# Side-chain substitutions in a minibinder against glucokinase

Target, glucokinase from a Rikenellaceae bacterium: MSRGVAKGCENAIFIAVGTGIGAGILIDGRVLHGASDIVGATGWMALEYPYQNKWDSCGCFESEASGNGIAARARELSTIHTSILNQESSTRDVFEAYEQNDPVAVMVLEKAIRFWGMAAANFVSLFNPQMLIFGGGVFGPATKYIDKIYQEASNWAQPIAIKECRFAATALPDTAGLYGAGAIAAIGYANSLKQN

Starting design, a 92-residue minibinder: MVTLKEFLNINFNDDQREIFSEAFELAVRILKRALEDSDYSEESEERAIERAKALLFGVMIVLAEENGLDPDSEEIQEVVKQAFEELLEEVR

Here is the predicted structure of the unmutated complex.
Amino acid sequence: MSRGVAKGCENAIFIAVGTGIGAGILIDGRVLHGASDIVGATGWMALEYPYQNKWDSCGCFESEASGNGIAARARELSTIHTSILNQESSTRDVFEAYEQNDPVAVMVLEKAIRFWGMAAANFVSLFNPQMLIFGGGVFGPATKYIDKIYQEASNWAQPIAIKECRFAATALPDTAGLYGAGAIAAIGYANSLKQN
Amino acid sequence: MVTLKEFLNINFNDDQREIFSEAFELAVRILKRALEDSDYSEESEERAIERAKALLFGVMIVLAEENGLDPDSEEIQEVVKQAFEELLEEVR
Repeated sequence: MSRGVAKGCENAIFIAVGTGIGAGILIDGRVLHGASDIVGATGWMALEYPYQNKWDSCGCFESEASGNGIAARARELSTIHTSILNQESSTRDVFEAYEQNDPVAVMVLEKAIRFWGMAAANFVSLFNPQMLIFGGGVFGPATKYIDKIYQEASNWAQPIAIKECRFAATALPDTAGLYGAGAIAAIGYANSLKQN
Repeated sequence: MVTLKEFLNINFNDDQREIFSEAFELAVRILKRALEDSDYSEESEERAIERAKALLFGVMIVLAEENGLDPDSEEIQEVVKQAFEELLEEVR
């Protein structure tokens, strides 16, 4: 009578939602990498029709449902609708305004929750994972919406796979002080010149 | 404090350490590709960092949970930071 708790959590997907959106995908005990090592560029997932040019730079999913996307969409709508949000509002401000039923926050975050759920459903139906974990800076405040995300995913996903998939959220450690975008590039370039 | 290497040896079996190694190597390739791309930009580097973090941290968290460890514990948070520091060192 052996019931190993984790007899192979060999099928799990981690979705990082922060300034952008990325994923790590483990299937059948293997990390997926793809032909060009671009598996996990999931911010490019197509989740809405028709196509909009504002998605050209980072994709549909990321443009609407990353932290930067949420803030940008809220700022746009605050010029059109009465709201406590404005052009200086942060992603955190949007989450706080949502709890106060602010019309702009409701529009933006209900769309983001829908996109997180639809993206989760796509992962579930394509990969049949045992576990799908949301993380990143957005999933501090967004963690309370995991049940809503699961309910949305359940509308779309293959029924067996979604019932057998556990949704979870976890915080990631703060790594901002460990790197600067230009600093990594400058070091890499300099090292390349020295070796040649 | 427990180092990343000690943590992996203590808590993960051979198959799990191989999975972590695969994730780490892929994360390195993701970042190096972004730095060497002729279309390099700070935004493309930031996106590559996010993908590499998602991969590396996600695999660590999944494996920690498989072994009954709390992914939000101070120990896991510390070794995840060490893993990211090693990733940056490898890319340099």

Helices 2, 3 and 4 of the binder cover the site. Helix 3 lies across target strands carrying F14, G22, A23 and G24. Helix 2 meets the target loop around R30 to D37, and helix 4 meets target P173 to I184. All structures and binding effects here are model predictions, not experimental findings.

Every substitution is in the binder, and each variant is made from, and compared with, the best design so far.

## T3D/E45V/D72N

Q: T3 has no steady target contact, E45 rests on target I184, and D72 hydrogen-bonds to target T170. What does T3D/E45V/D72N do?

A: It is predicted to be neutral, so the starting design stays. D3 is also free of the target, and V45 only grazes target A181 and I184. N72 keeps the hydrogen bond, which suggests that this bond needs no charge.

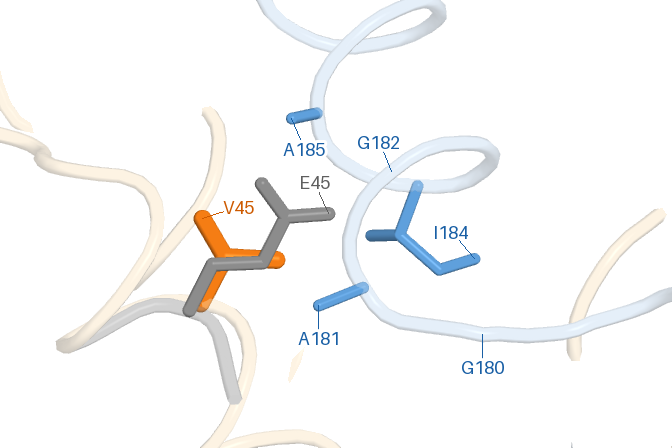
E45V near target A181 and I184, with the old side chain gray, the new one orange and target residues blue. Each close-up shows one of several predicted models, with close polar atoms joined by dashes; some don't hold up in repeat predictions, and the text doesn't count them.

## D15R/E50T/E66N

Q: D15 makes no lasting target contact, E50 brushes target T19, and E66 lies against target G8 and C9, hydrogen-bonding to the C9 backbone. How does D15R/E50T/E66N fare?

A: Predicted affinity is higher, and all three substitutions are carried forward. R15 forms a salt bridge with target E10 and a hydrogen bond to the target G29 backbone. T50 packs against target I21, while N66 preserves the backbone bond. Shedding acidic groups may suit a site bearing target E10, but no single substitution can be credited.

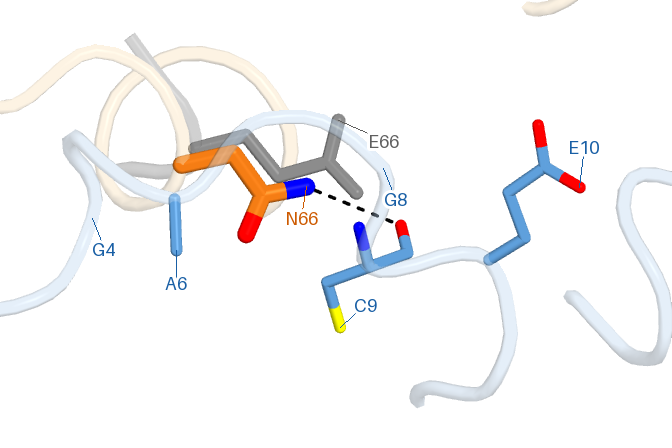
E66N beside target G8, C9 and E10.

## E22A/R51M/E65K

Q: E22 touches target V31, and E65 skims target M131. R51 lies on target G40 and A41 and hydrogen-bonds to the target D37 backbone. What follows from E22A/R51M/E65K?

A: Predicted affinity is much lower, and the binder cannot be placed reliably. Methionine cannot donate arginine's hydrogen bond, a possible cause that this variant does not isolate.

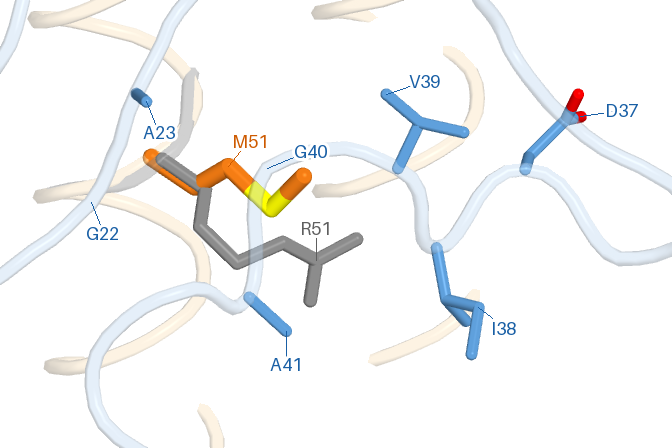
R51M near target D37, G40 and A41, overlaid on the earlier design's pose.

## K81H

Q: K81 rests on target P173. Does K81H matter?

A: Predicted affinity is about the same, and K81 stays. H81 leans on target L178 instead, perhaps trading one modest contact for another.

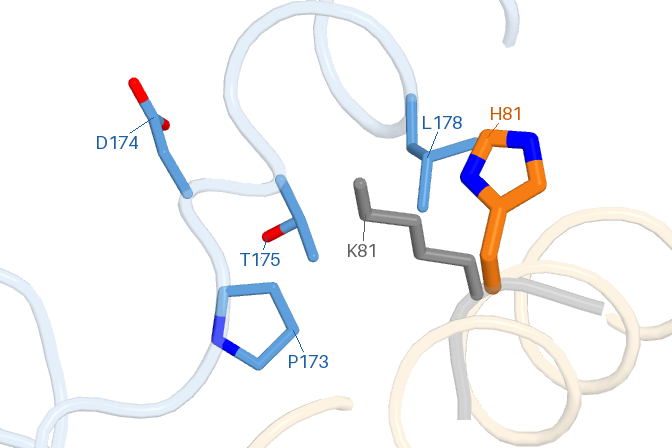
K81H with target P173 and L178.

## E45V/R47D/F84V

Q: E45 touches target G182 and I184, hydrogen-bonding to the latter's backbone. R47 meets target C58, and F84 covers target T175 and Y179. What about E45V/R47D/F84V?

A: The combination is predicted to be neutral and is not kept. Neither valine holds a steady target contact, and D47 sits near the like-charged target E62. Binder A54 and F57 both reach target F14, which may compensate, but the contacts do not readily explain this tolerance.

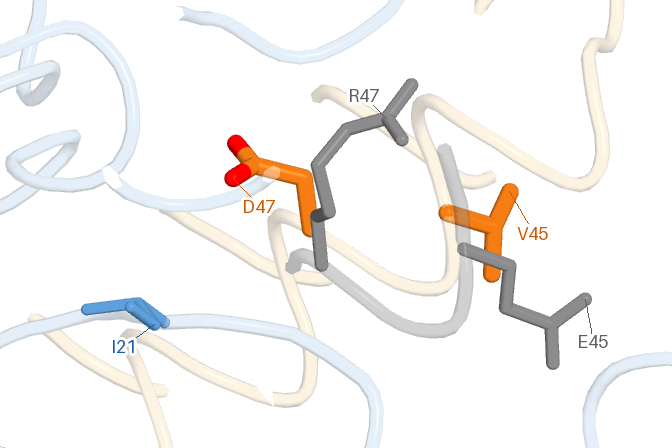
E45V and R47D with target I21, the old binder overlaid on the new pose.

## I61R

Q: I61 lies against target F14 and T170. What happens with I61R?

A: Predicted affinity hardly changes, so I61 remains. R61 packs on target I133 and T170 and hydrogen-bonds to T170. Its long chain and polar tip may offset the lost contact with target F14.

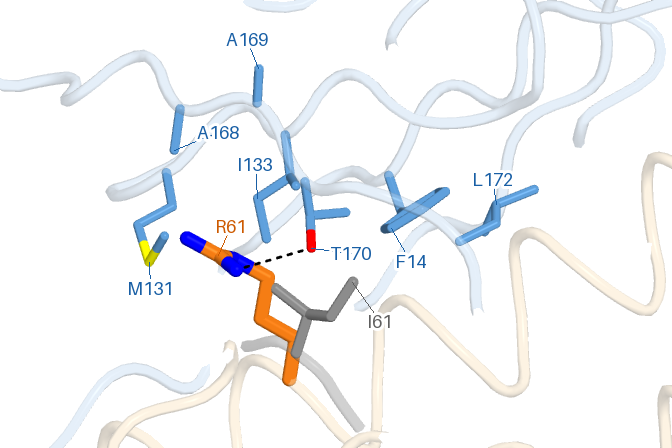
I61R among target F14, I133 and T170.

## R29N/N67Y/E85L

Q: R29 forms a salt bridge with target D37, N67 shares a backbone hydrogen bond with target G4, and E85 has no stable target partner. How does R29N/N67Y/E85L compare?

A: It is predicted to be deleterious and is dropped. L85 gains target L178, but N29 scarcely reaches target D37 and Y67 has no steady contact. The lost polar interactions may outweigh the new hydrophobic one.

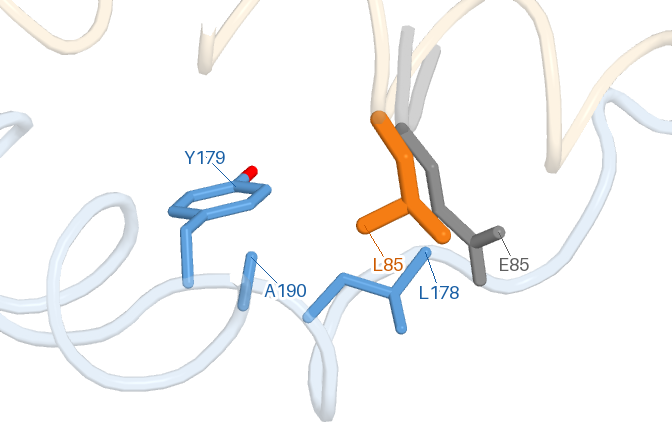
E85L near target L178 and Y179.

## L35V

Q: L35 sits on target I184. What is the effect of L35V?

A: The substitution is predicted to be neutral, and L35 is retained. V35 touches target I184, A185 and G188, so a smaller aliphatic group seems to serve equally well.

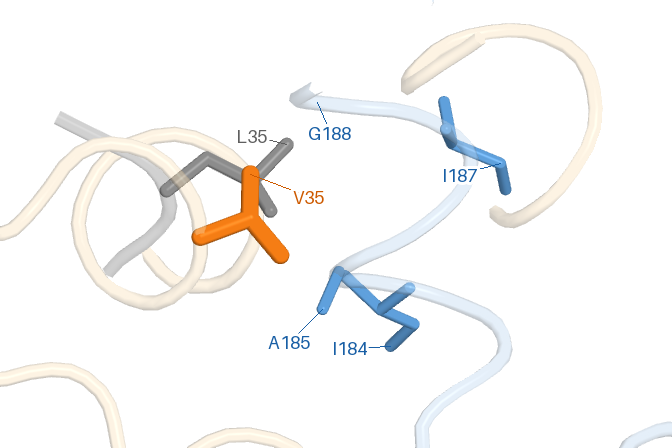
L35V against target I184, A185 and G188.

## R29K/A54R/G58L

Q: R29 pairs with target D37, A54 rests on target A23, and G58 grazes target F14. Where does R29K/A54R/G58L lead?

A: To far lower predicted affinity, with no dependable binding pose. Lysine keeps the charge, whereas the other substitutions add bulk where helix 3 runs close to the target strands. Crowding is plausible, though neither is tested alone.

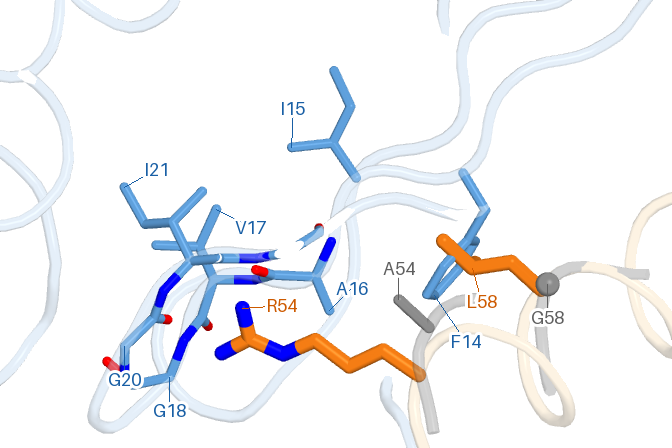
A54R and G58L near target F14, A16 and G22, overlaid on the earlier design's pose.

## L26M/T50A/R51K

Q: L26 touches target H33 and D37, and T50 touches target I21. R51 contacts target G40, A41 and the D37 backbone. What does L26M/T50A/R51K bring?

A: Predicted affinity is lower, and the variant is set aside. M26 keeps leucine's partners, but A50 only brushes target A16. K51 loses the backbone hydrogen bond and just skims target G22 and A41. Looser contact at either 50 or 51 could be responsible.

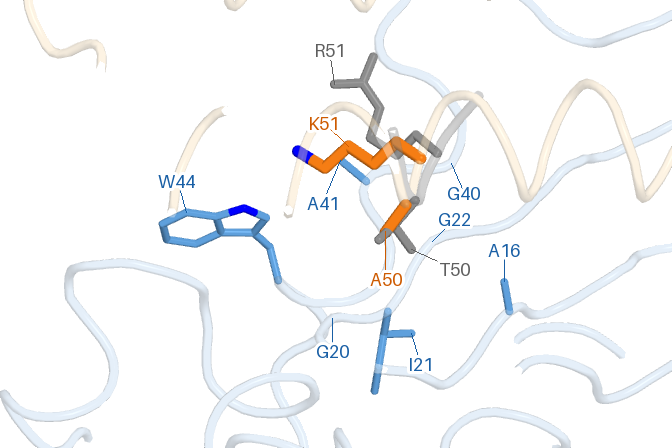
R51K and T50A near target A16, I21, G22 and A41.

## R51I

Q: R51 reaches over target G40 and A41 and bonds to the target D37 backbone. What does R51I do alone?

A: It is predicted to be strongly deleterious, leaving no trustworthy pose. Short, branched isoleucine offers neither arginine's reach nor its hydrogen-bond donors. Needing both would also fit the earlier variants with methionine and lysine here.

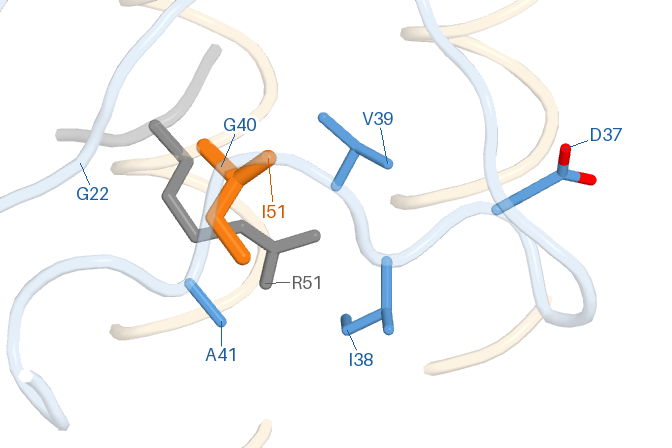
R51I near target D37, G40 and A41.

## E45I

Q: E45 contacts target G182 and I184, including the I184 backbone. How does E45I fare?

A: Predicted affinity is essentially unchanged, and E45 stays. I45 packs against target A181 and I184 without the hydrogen bond. As in the valine variants, that bond appears dispensable.

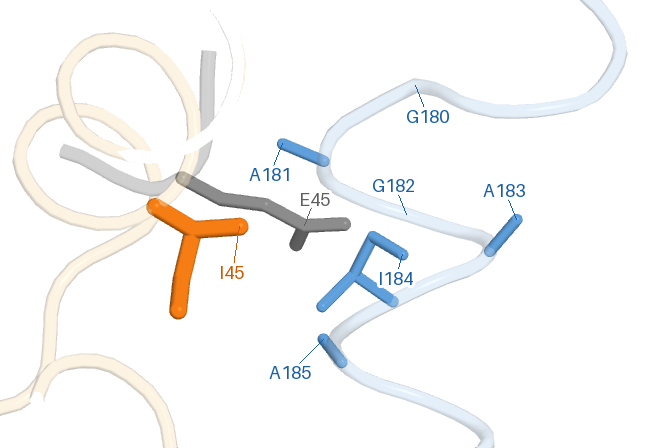
E45I beside target A181, G182 and I184.

## L31A

Q: L31 leans on target I184. What comes of L31A?

A: Predicted affinity is lower, so leucine is kept. A31 has no steady target contact, the binder shifts, and binder L35 also leaves target I184. Some neutral variants lose the L31 contact too, so leucine may matter more for supporting the binder's own helices.

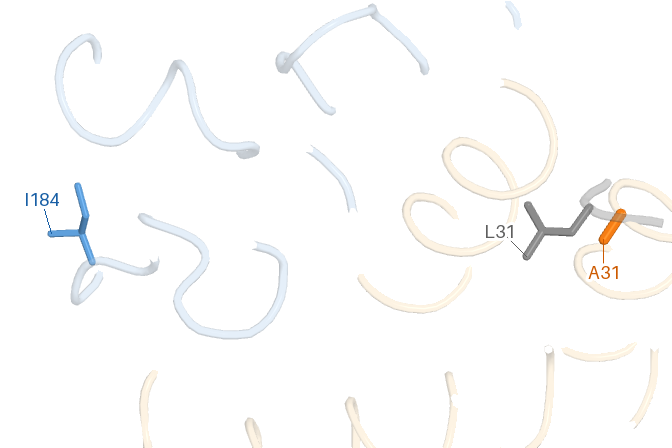
L31A with target I184.

## L35W/A54Q/F57Y

Q: L35 touches target I184, A54 target A23, and F57 target L172 and P173. What is the result of L35W/A54Q/F57Y?

A: The set is predicted to be strongly deleterious. The binder shifts, W35 finds no steady partner, Q54 meets target A16, and Y57 keeps only target L172. All three side chains are larger, which may prevent close seating, but their effects cannot be separated.

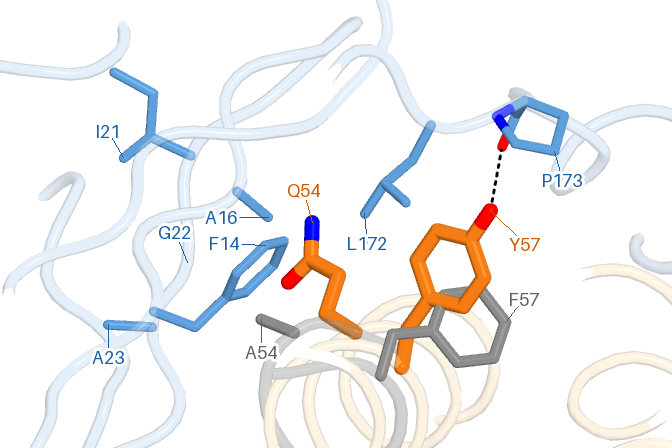
A54Q and F57Y among target A16, A23, L172 and P173.

## L26E

Q: L26 lies against target H33 and D37. What does L26E change?

A: It is predicted to be beneficial and gives the new best design so far. E26 keeps both partners and adds target V31. Elsewhere, binder R33, A54 and V62 gain contact with target S36, F14 and C9, respectively. Glutamate may suit this polar loop, yet it sits near the like-charged target D37, so the contacts explain the gain only partly.

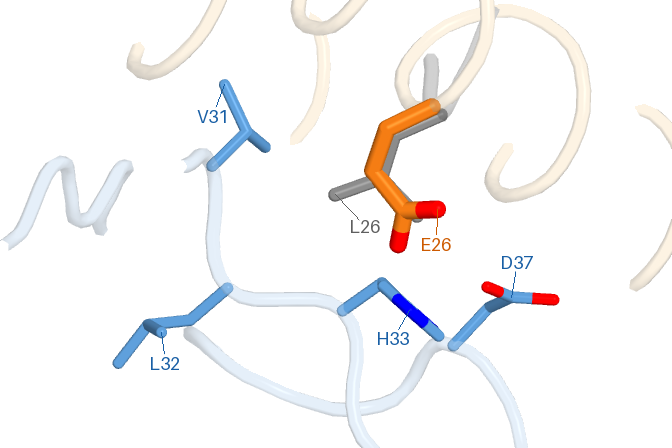
L26E beside target V31, H33 and D37.

## I49Q/F57E/E65I

Q: I49 rests on target I184, F57 covers target L172, P173 and T175, and E65 brushes target M1 and M131. How does I49Q/F57E/E65I compare?

A: Predicted affinity is lower, and none is carried forward. The binder shifts: I65 gains target M131 and I187, but Q49 loses steady contact and E57 moves to target F14. Putting polar groups against hydrophobic surface is a likely cost.

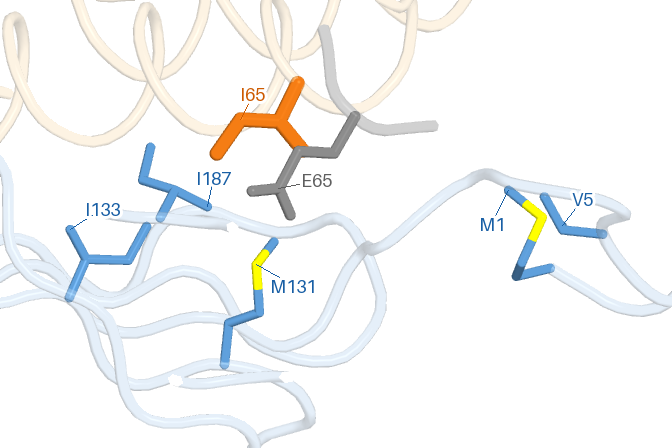
E65I near target M1, M131 and I187.

## F57E

Q: F57 spans target L172, P173 and T175. What does F57E do by itself?

A: It is predicted to be deleterious, and F57 stays. E57 retains only target L172, and binder V80 loses target P173. A carboxylate probably covers this largely nonpolar patch poorly, which may account for some of the preceding variant's loss.

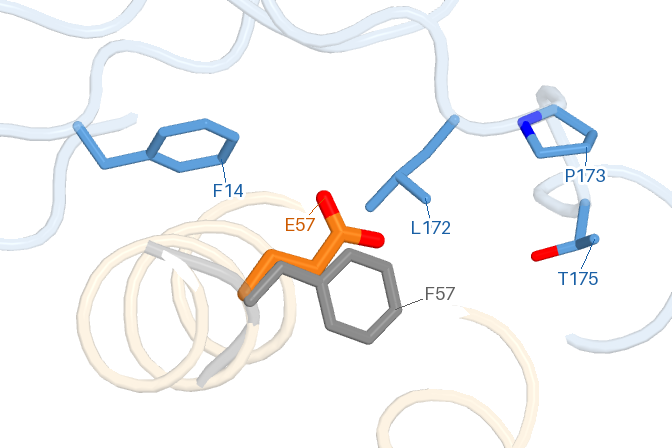
F57E with target L172, P173 and T175.

## R92I

Q: R92, at the binder's C-terminus, touches target I187. What about R92I?

A: Predicted affinity stays level, and R92 is retained. I92 makes the same contact, suggesting that it depends on carbon atoms rather than charge.

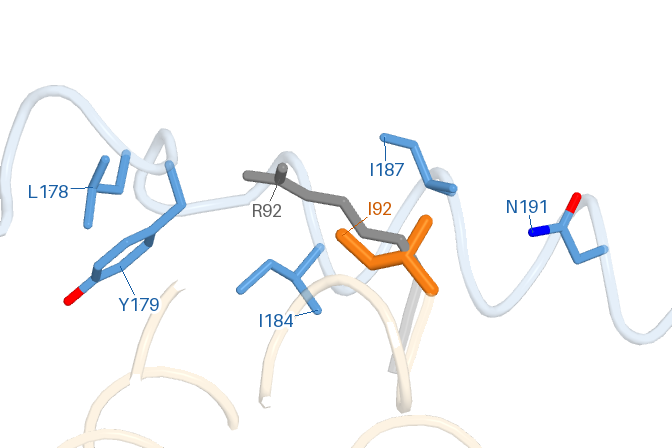
R92I near target I187.

## What this target wants from a binder

The best design overall carries D15R/L26E/E50T/E66N, with higher predicted affinity than the start and a confidently modelled interface: MVTLKEFLNINFNDRQREIFSEAFEEAVRILKRALEDSDYSEESEERAITRAKALLFGVMIVLAENNGLDPDSEEIQEVVKQAFEELLEEVR

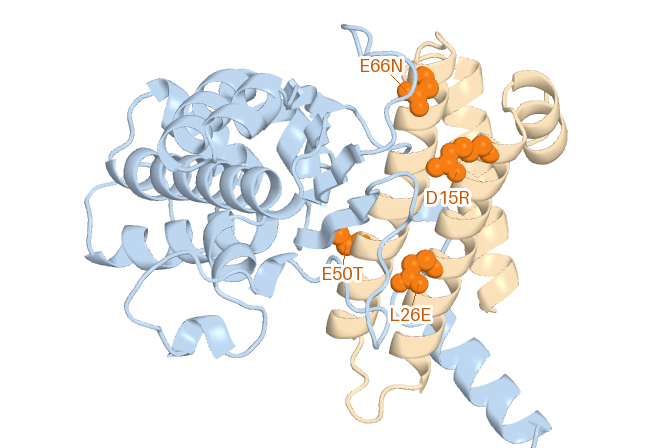
The final complex, with the target pale blue, the binder pale orange and side chains that differ from the start as orange spheres.

The predictions favor three anchors supported by single substitutions: arginine at binder position 51, reaching the target D37 backbone; phenylalanine at 57, covering target L172 and P173; and leucine at 31, near target I184. They also prefer glutamate to leucine at 26.

Evidence from combined substitutions is less specific. It favors R15, T50 and N66 together, arginine at 29 facing target D37, a hydrophobic side chain at 49, and small residues at 54 and 58 against the target strands.

Positions 45, 61, 81 and 92 tolerate the alternatives tried, and 35 accepts valine. The predictions argue against replacing R51, trimming L31 to alanine or putting an acid at 57 and, more tentatively, against adding bulk at 35, 54 or 58.